The target is an Asp23/Gls24 family protein from Micromonospora.

Target sequence: MTTRPSTGTNPGTGLATGTTGSERRPGDAADVARIAVQAASLVPGVSVVRPAAVRLDDRSVGLDLHLITWYGHSVPTIAETVRAVVADRVTAQTGLTVAVVTVTVDDLLVPGVDGPGAGTAAPEDG

Starting minibinder, the first reference: PRALVGAMYELVEAMAVFDPEVARRHLRIADEAYRNIDRLSEAELIRILESFKAALRELNRRYGPFPPPANQ

The two are predicted to dock like this:
């Protein structure tokens, strides 16, 4: 009976203490999404980042982001910056290969006209 | 009101990434809004700006995200 691979060597169980097991878990997607949103939110000109959609493919991840931006910033430049920053942060913090980050800008807000404090004031007051 | 017209121009820049013809049409509208800024009400400027935002969203649906993928 050479036979029992010790509990530590069985592919299903033997690595339980040394290897956290699994790839491609729902928790990993949620972590990726959170990292992506946090990174995108730091980019100057980004007002809102909607929850990221995450696709885990084999050894890679695809990310779909939707942003709302502030007037006074170049929208194409914001989109490019967000793609780069998100890819860098996700790779650095998760080790996954980021195959693609897609960025869609859904809206552009004007301070004093759009936004939390201005949305009700202009038409009613004037 | 200048910020509203400025936002129109920034949206035109974004549209141009996807479809220069759509961007040119909106640029003409933005230019007219700018020339008539003293005659247009804030509500009218907001309506024009909202139409620009809707146009960008339609381009996003048609062409996908920034920038459109070239490889696929």
């Amino acid at each position: 009976m050479t036979t029992r691979p010790s509990t530590g060597t069985n592919p299903g169980t033997g690595l339980a203490t040394g290897t956290t097991g699994s790839e491609r878990r729902p928790g990993d997607a949620a972590d990726v999404a959170r990292i992506a949103v946090q990174a995108a939110s730091l980019v100057p000109g980004v007002s809102v980042v909607r929850p990221a959609a995450v696709r885990l493919d084999d050894r890679s991840v695809g990310l779909d982001l939707h942003l709302i931006t502030w007037y006074g910033h170049s929208v194409p430049t914001i989109a490019e910056t967000v793609r780069a920053v998100v890819a860098d942060r996700v790779t650095a913090q998760t080790g996954l290969t980021v195959a693609v980050v897609t960025v869609t800008v859904d809206d552009l807000l004007v301070p004093g006209v759009d936004g939390p404090g201005a949305g009700t004031a202009a038409p009613e007051d004037g | 009101p200048r910020a509203l017209v400025g936002a129109m121009y920034e949206l035109v820049e974004a549209m141009a990434v996807f479809d220069p013809e759509v961007a040119r049409r909106h640029l003409r509208i933005a230019d007219e809004a700018y020339r008539n800024i003293d005659r247009l009400s804030e509500a009218e400027l907001i309506r024009i700006l909202e139409s620009f935002k809707a146009a960008l969203r339609e381009l996003n649906r048609r062409y996908g995200p920034f920038p459109p993928p070239a490889n696929q």

All structures and outcomes described here are computed predictions, not laboratory measurements.

## Candidate 1

Swapping the binder's glutamate 13 to aspartate and phenylalanine 66 to tyrosine gives a poorer predicted binder, so the reference stays. In the first helix, Glu13 hydrogen-bonds to target Ser74. In the tail loop, Phe66 rests against target Val75, Pro76, Ala79 and Val105. The candidate cannot be placed reliably, but aspartate may fall short of Ser74, and tyrosine's hydroxyl may suit the nonpolar patch badly.

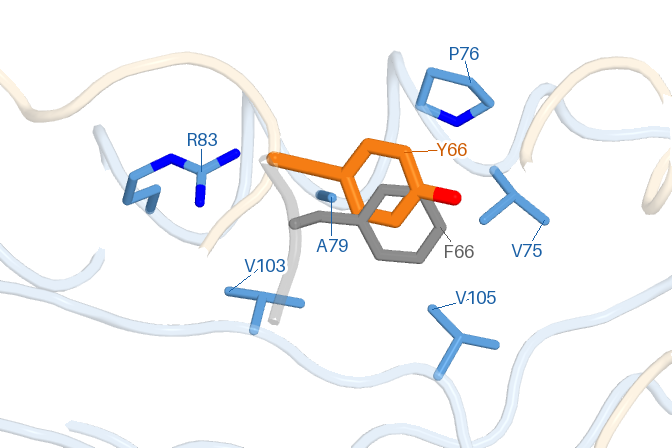
Phenylalanine 66 to tyrosine, with the old side chain gray, the new one orange, and target residues including Val75, Pro76 and Ala79 blue. These views use one predicted model apiece and draw its polar contacts as dashes; the description keeps to bonds found in a majority of the models.

## Candidate 2

Leucine 49 to arginine and asparagine 60 to glutamine, both in the third helix, bring a predicted gain. Leu49 only grazes target Val110, whereas Arg49 forms a salt bridge with target Asp114, taking over from binder Lys53. The longer Gln60 keeps the hydrogen bond to the backbone of target Val105 and adds packing there. Either swap could be responsible, and both enter the reference.

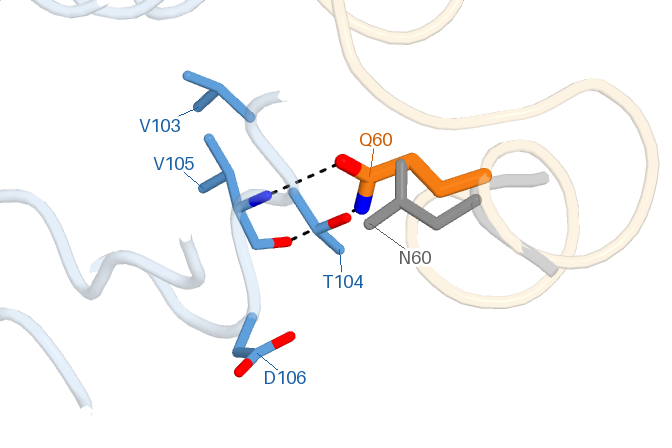
Asparagine 60 to glutamine, beside target Thr104 and Val105.

## Candidate 3

Glutamate 42 to arginine leaves computed binding about the same and is not kept. In the third helix, Glu42 merely brushes target Val113, and Arg42 brushes Gly112 as well. The position seems too peripheral for its charge to matter.

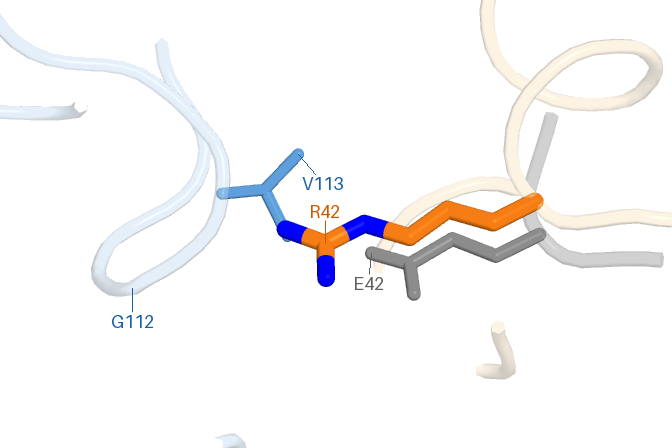
Glutamate 42 to arginine, near target Gly112 and Val113.

## Candidate 4

Leucine 4 to methionine, alanine 7 to asparagine and arginine 49 to glutamate are together predicted to be severely damaging, and are dropped. In the reference, Leu4 leans on target Val113, and Ala7 lies near target Tyr71, Leu108 and Val110. No dependable complex emerges for the candidate. Glu49 might repel Arg49's former partner, target Asp114, while a polar Asn7 may sit poorly among largely hydrophobic neighbors.

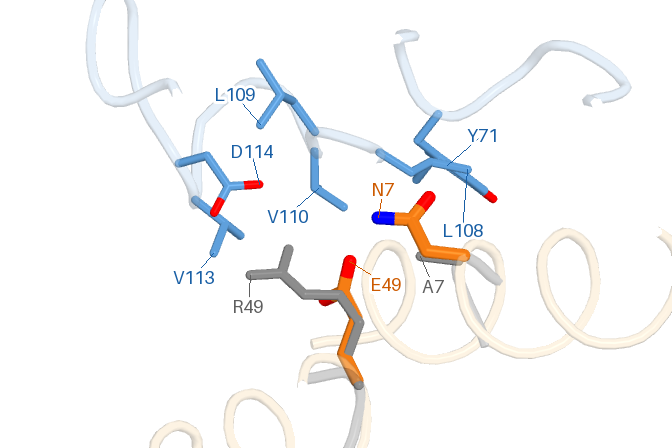
Arginine 49 to glutamate and alanine 7 to asparagine, overlaid on the reference pose near target Tyr71, Val110 and Asp114.

## Candidate 5

With alanine 7 to histidine, glutamate 10 to tyrosine and arginine 49 to methionine, computed binding goes down sharply, and the reference stands. Binder Glu10 lies against target Tyr71 and hydrogen-bonds to the Gly72 backbone. The new arrangement is uncertain, but rings at positions 7 and 10 could crowd this target loop, and methionine cannot form Arg49's salt bridge.

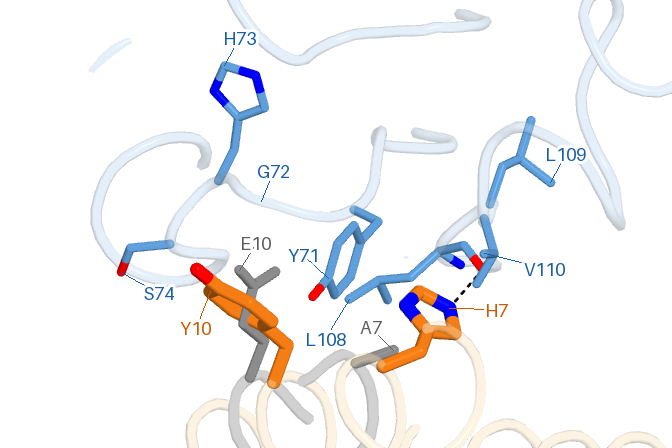
Glutamate 10 to tyrosine and alanine 7 to histidine, beside target Tyr71, Gly72 and Leu108.

## Candidate 6

Glutamate 10 to glycine alone causes a large predicted loss and is rejected. The packing against target Tyr71 and Gly72 disappears along with the Gly72 hydrogen bond, leaving faint contact with target Leu108. This suggests that position 10 anchors the first helix to the target loop, although glycine's flexibility may also weaken the helix itself.

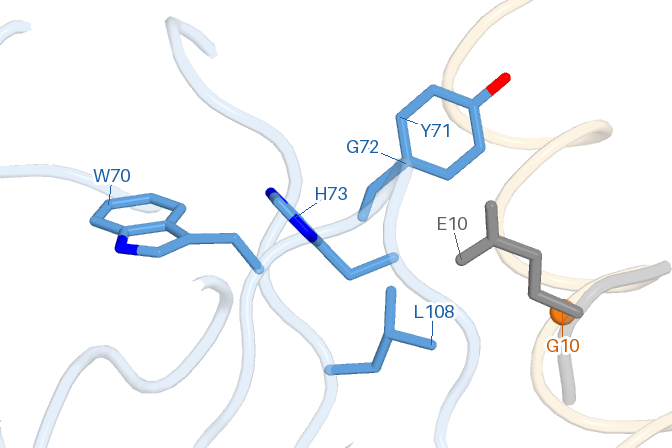
Glutamate 10 to glycine, with target Tyr71, Gly72 and Leu108.

## Candidate 7

Arginine 57 to aspartate, phenylalanine 66 to aspartate and proline 67 to glutamine are predicted to destabilize the complex greatly, and none is retained. In the reference, Arg57 and Pro67 only skim target Asp106 and Arg83, respectively, while Phe66 covers the hydrophobic patch around target Val75. The candidate has no trustworthy pose, but a charge on that patch is probably costly, and Asp57 could repel target Asp106.

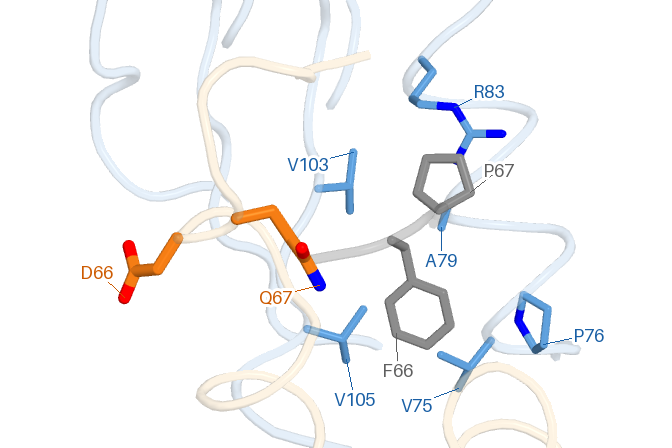
Phenylalanine 66 to aspartate and proline 67 to glutamine, overlaid on the reference pose near target Val75, Ala79 and Arg83.

## Candidate 8

Alanine 7 to isoleucine with glutamate 10 to valine makes a much poorer predicted binder, which is set aside. Both new side chains pack against target Tyr71 and Leu108. However, the hydrogen bond to target Gly72 is gone, and binder Leu4 and Ile46 lose their hold on target Val113. Added hydrophobic contact apparently does not repay these losses.

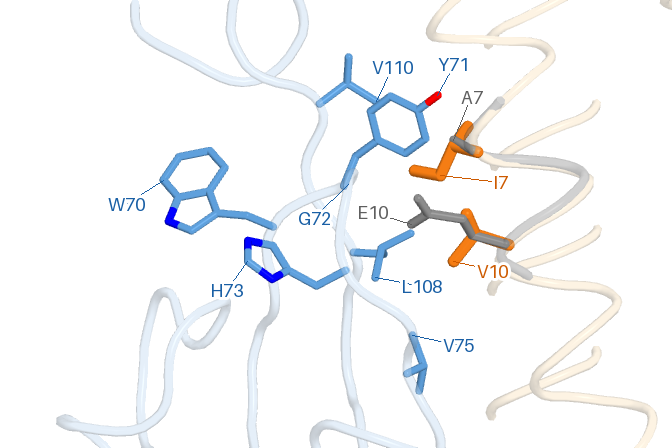
Glutamate 10 to valine and alanine 7 to isoleucine, with target Tyr71, Leu108 and Val110.

## Candidate 9

Glutamate 10 to glutamine, alanine 33 to leucine and leucine 56 to phenylalanine produce a large predicted gain, and all pass into the reference. Gln10, whose amide can both donate and accept hydrogen bonds, engages the backbone of target His73 as well as Gly72. Leu56 has no lasting target contact, but the larger Phe56 reaches from the third helix to target Val75 and Val105, plausibly filling a hydrophobic gap.

Position 33, in the second helix, stays off the interface, while binder Gln60 and Pro65 shed some packing. The contacts point toward positions 10 and 56 without separating their effects.

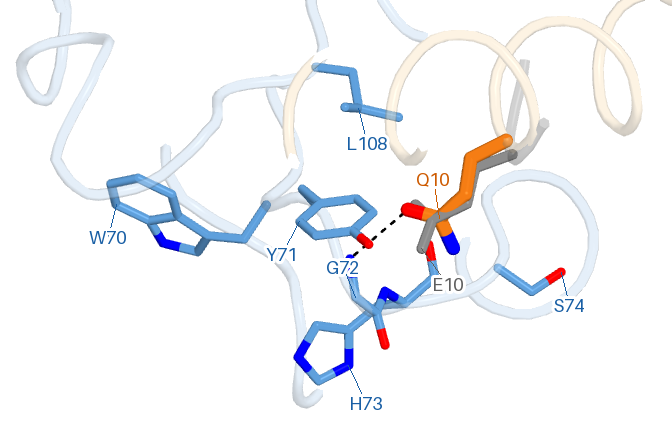
Glutamate 10 to glutamine, beside target Tyr71, Gly72 and His73.

## Candidate 10

After swapping alanine 7 to asparagine, glutamate 13 to isoleucine and alanine 14 to leucine, computed binding goes down steeply, so the reference holds. Ala14 sits directly against target Val75, where leucine may not fit, and isoleucine cannot reproduce Glu13's hydrogen bond to target Ser74. Asn7 again puts a polar group near target Leu108 and Val110. Without a reliable structure, these explanations remain tentative.

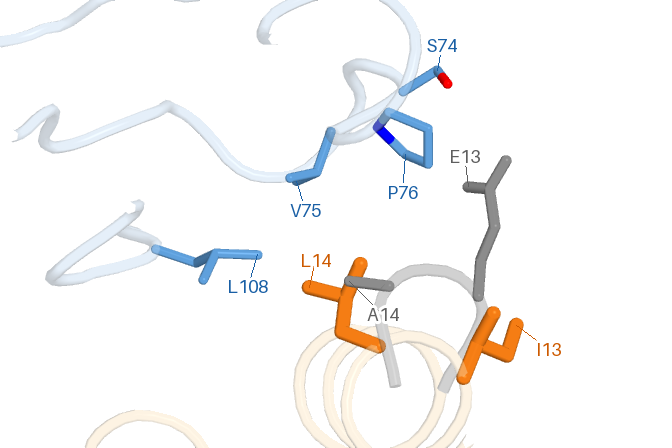
Alanine 14 to leucine and glutamate 13 to isoleucine, near target Ser74, Val75 and Pro76.

## Candidate 11

Proline 65 to glycine is predicted to be advantageous and joins the reference. Pro65 packs against target Thr102 and Thr104, whereas Gly65 only grazes that strand, and binder Gln60 regains its packing on target Val105. Glycine permits backbone angles that proline forbids, so a more flexible tail loop may let nearby residues settle better.

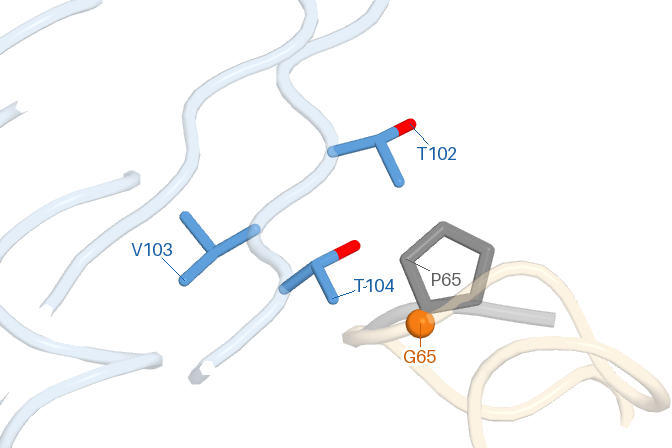
Proline 65 to glycine, along target Thr102, Val103 and Thr104.

## Candidate 12

Glutamine 10 to tryptophan, arginine 57 to histidine and phenylalanine 66 to glutamine give a heavy predicted loss and are discarded. Trp10 spreads over target Tyr71 through Ser74 but lacks glutamine's hydrogen bonds. His57 still bonds to the backbone of target Asp106 but gives up the salt bridge with Asp107. Gln66 preserves the backbone pairing with target Val103 but loses Val75 and Pro76, and binder Phe56 also leaves Val75. Broad contact seems a poor substitute for matched chemistry.

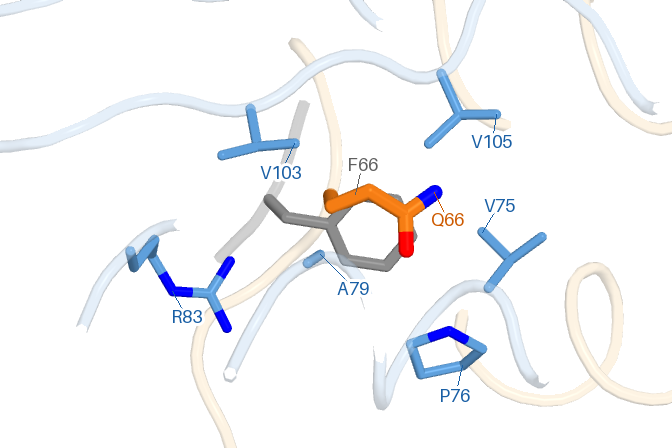
Phenylalanine 66 to glutamine, with target Val75, Pro76, Ala79 and Val103.

## Candidate 13

Combining glutamine 10 to histidine, phenylalanine 56 to leucine and glutamine 60 to asparagine yields a far poorer predicted binder, leaving the reference in place. His10 bonds to the backbone of target Gly72 but not His73. Leu56 loses target Val75 and scarcely reaches Val105, Asn60 misses the Val105 backbone, and binder Arg57 loses its salt bridge with target Asp107. Shortening the third helix's side chains plausibly loosens its grip, though His10 may contribute.

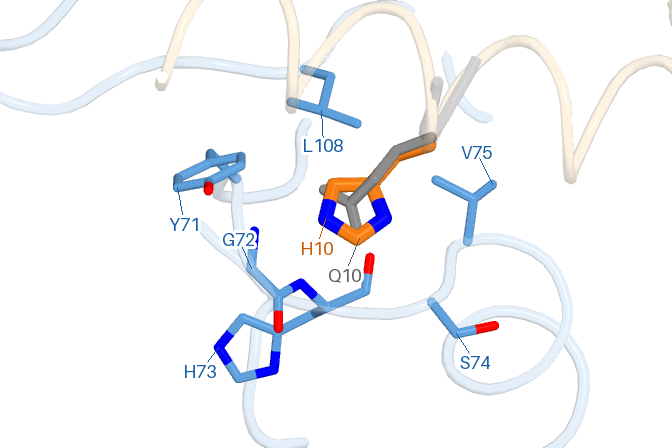
Glutamine 10 to histidine, near target Tyr71, Gly72 and Leu108.

## Candidate 14

Proline 1 to asparagine, alanine 43 to serine and arginine 49 to phenylalanine are predicted to be tolerated, without displacing the reference. Positions 1 and 43 make no persistent target contact before or after. Phe49 trades the salt bridge with target Asp114 for packing against Leu108 and Val110. Binder Ala7 and Ala14 also gain packing, while Lys53 loses some. Hydrophobic contact may therefore compensate for this charge pair.

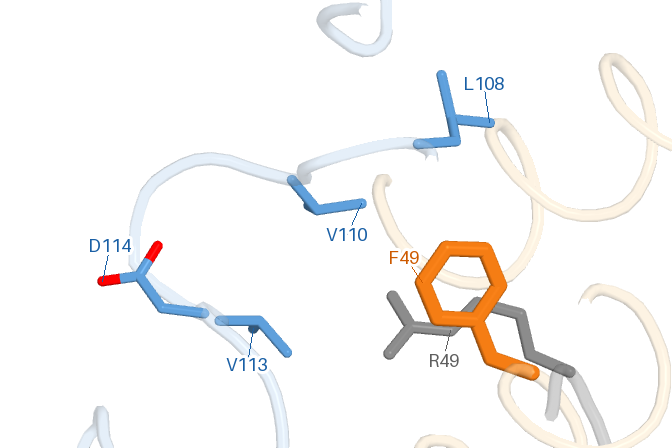
Arginine 49 to phenylalanine, among target Leu108, Val110 and Asp114.

## Candidate 15

Glutamate 13 to arginine is predicted to be neutral and is not adopted. Arg13 loses the hydrogen bond to target Ser74 and most of the contact with Pro76. Those interactions appear dispensable, hinting that the accompanying swaps matter more in candidates 1 and 10, although aspartate and isoleucine need not behave like arginine.

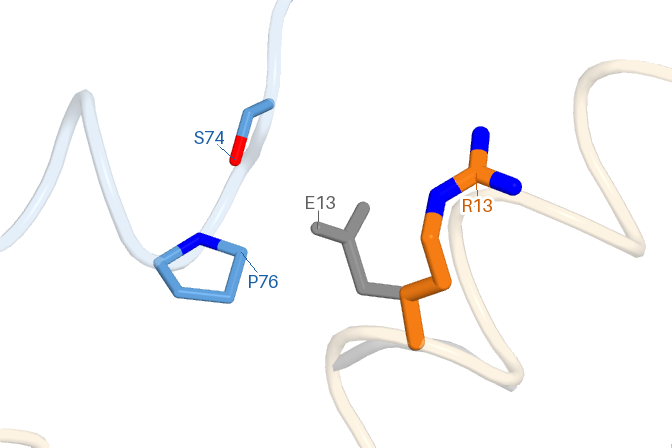
Glutamate 13 to arginine, beside target Ser74 and Pro76.

## Candidate 16

Arginine 49 to aspartate and glutamine 60 to tyrosine are predicted to destabilize the complex severely, and neither is kept. The candidate's placement is unresolved. Asp49 would replace the salt bridge to target Asp114 with like charges, and a bulky Tyr60 probably cannot reproduce glutamine's hydrogen bond to the backbone of target Val105.

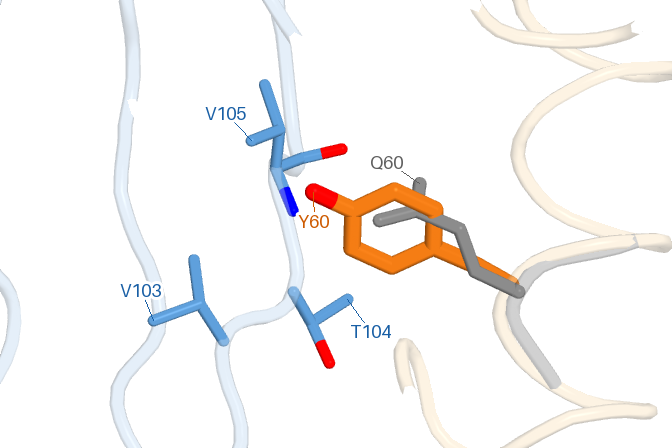
Glutamine 60 to tyrosine, overlaid on the reference pose beside target Val103, Thr104 and Val105.

## Candidate 17

Alanine 7 to glycine, phenylalanine 56 to alanine and phenylalanine 66 to leucine send computed binding far down, and the reference is unchanged. No convincing pose remains. Removing both rings from the patch around target Val75 likely strips away much of the buried surface, while Gly7 may loosen the first helix.

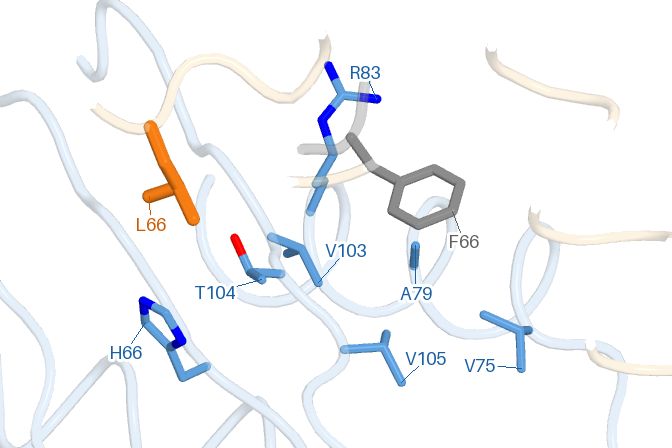
Phenylalanine 66 to leucine, overlaid on the reference pose near target Val75, Ala79 and Val103.

## Candidate 18

Glutamine 10 to asparagine leaves predicted binding essentially level, so Gln10 stays. The shorter amide keeps the hydrogen bond to target Gly72, loses the one to His73, and packs against Leu108 instead of Tyr71. The Gly72 bond thus looks the more important.

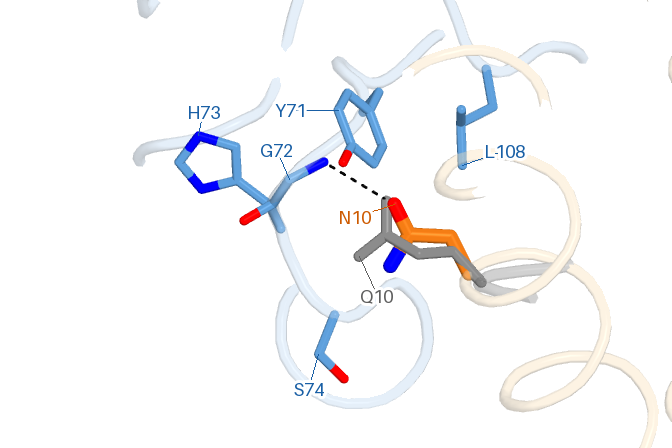
Glutamine 10 to asparagine, with target Gly72, His73 and Leu108.

## What the target wants from a binder

The best design is candidate 11, a much better predicted binder than the start. It carries Gln10, Leu33, Arg49, Phe56, Gln60 and Gly65.

Final sequence: PRALVGAMYQLVEAMAVFDPEVARRHLRIADELYRNIDRLSEAELIRIRESFKAAFRELQRRYGGFPPPANQ

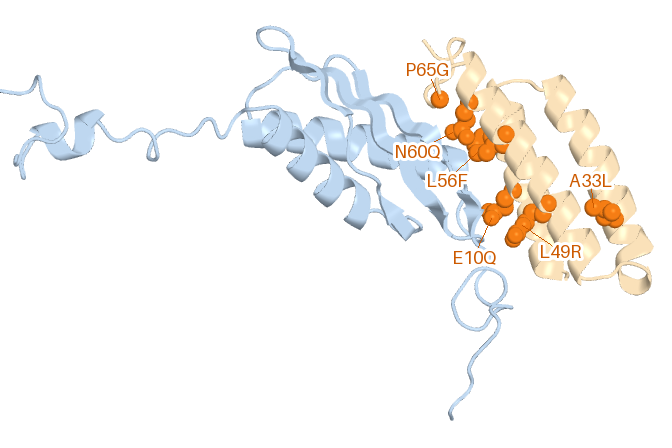
The final complex, with the target pale blue, the binder pale orange and side chains that differ from the start as orange spheres.

The predictions favor a hydrophobic center flanked by hydrogen bonds to the target's backbone. Phenylalanines at binder positions 56 and 66 cover the patch formed by target Val75, Pro76, Ala79, Val103 and Val105. On one side, glutamine or asparagine at binder position 10 holds target Gly72. On the other, binder Gln60 and Arg57 bond to the backbone of target Val105 and Asp106, while binder Lys53 and Arg57 pair with target Asp107. Within the binder, glycine is preferred to proline at 65, position 49 accepts arginine or phenylalanine, and positions 13 and 42 tolerate charge reversal.

The predictions disfavor glycine at binder position 10. They also weigh against valine or rings there, smaller residues at 56, smaller or more polar ones at 66, acids at 49 or 57, tyrosine at 60, and replacing the alanines at 7 and 14. These further cautions come from combined swaps, so each is less certain on its own.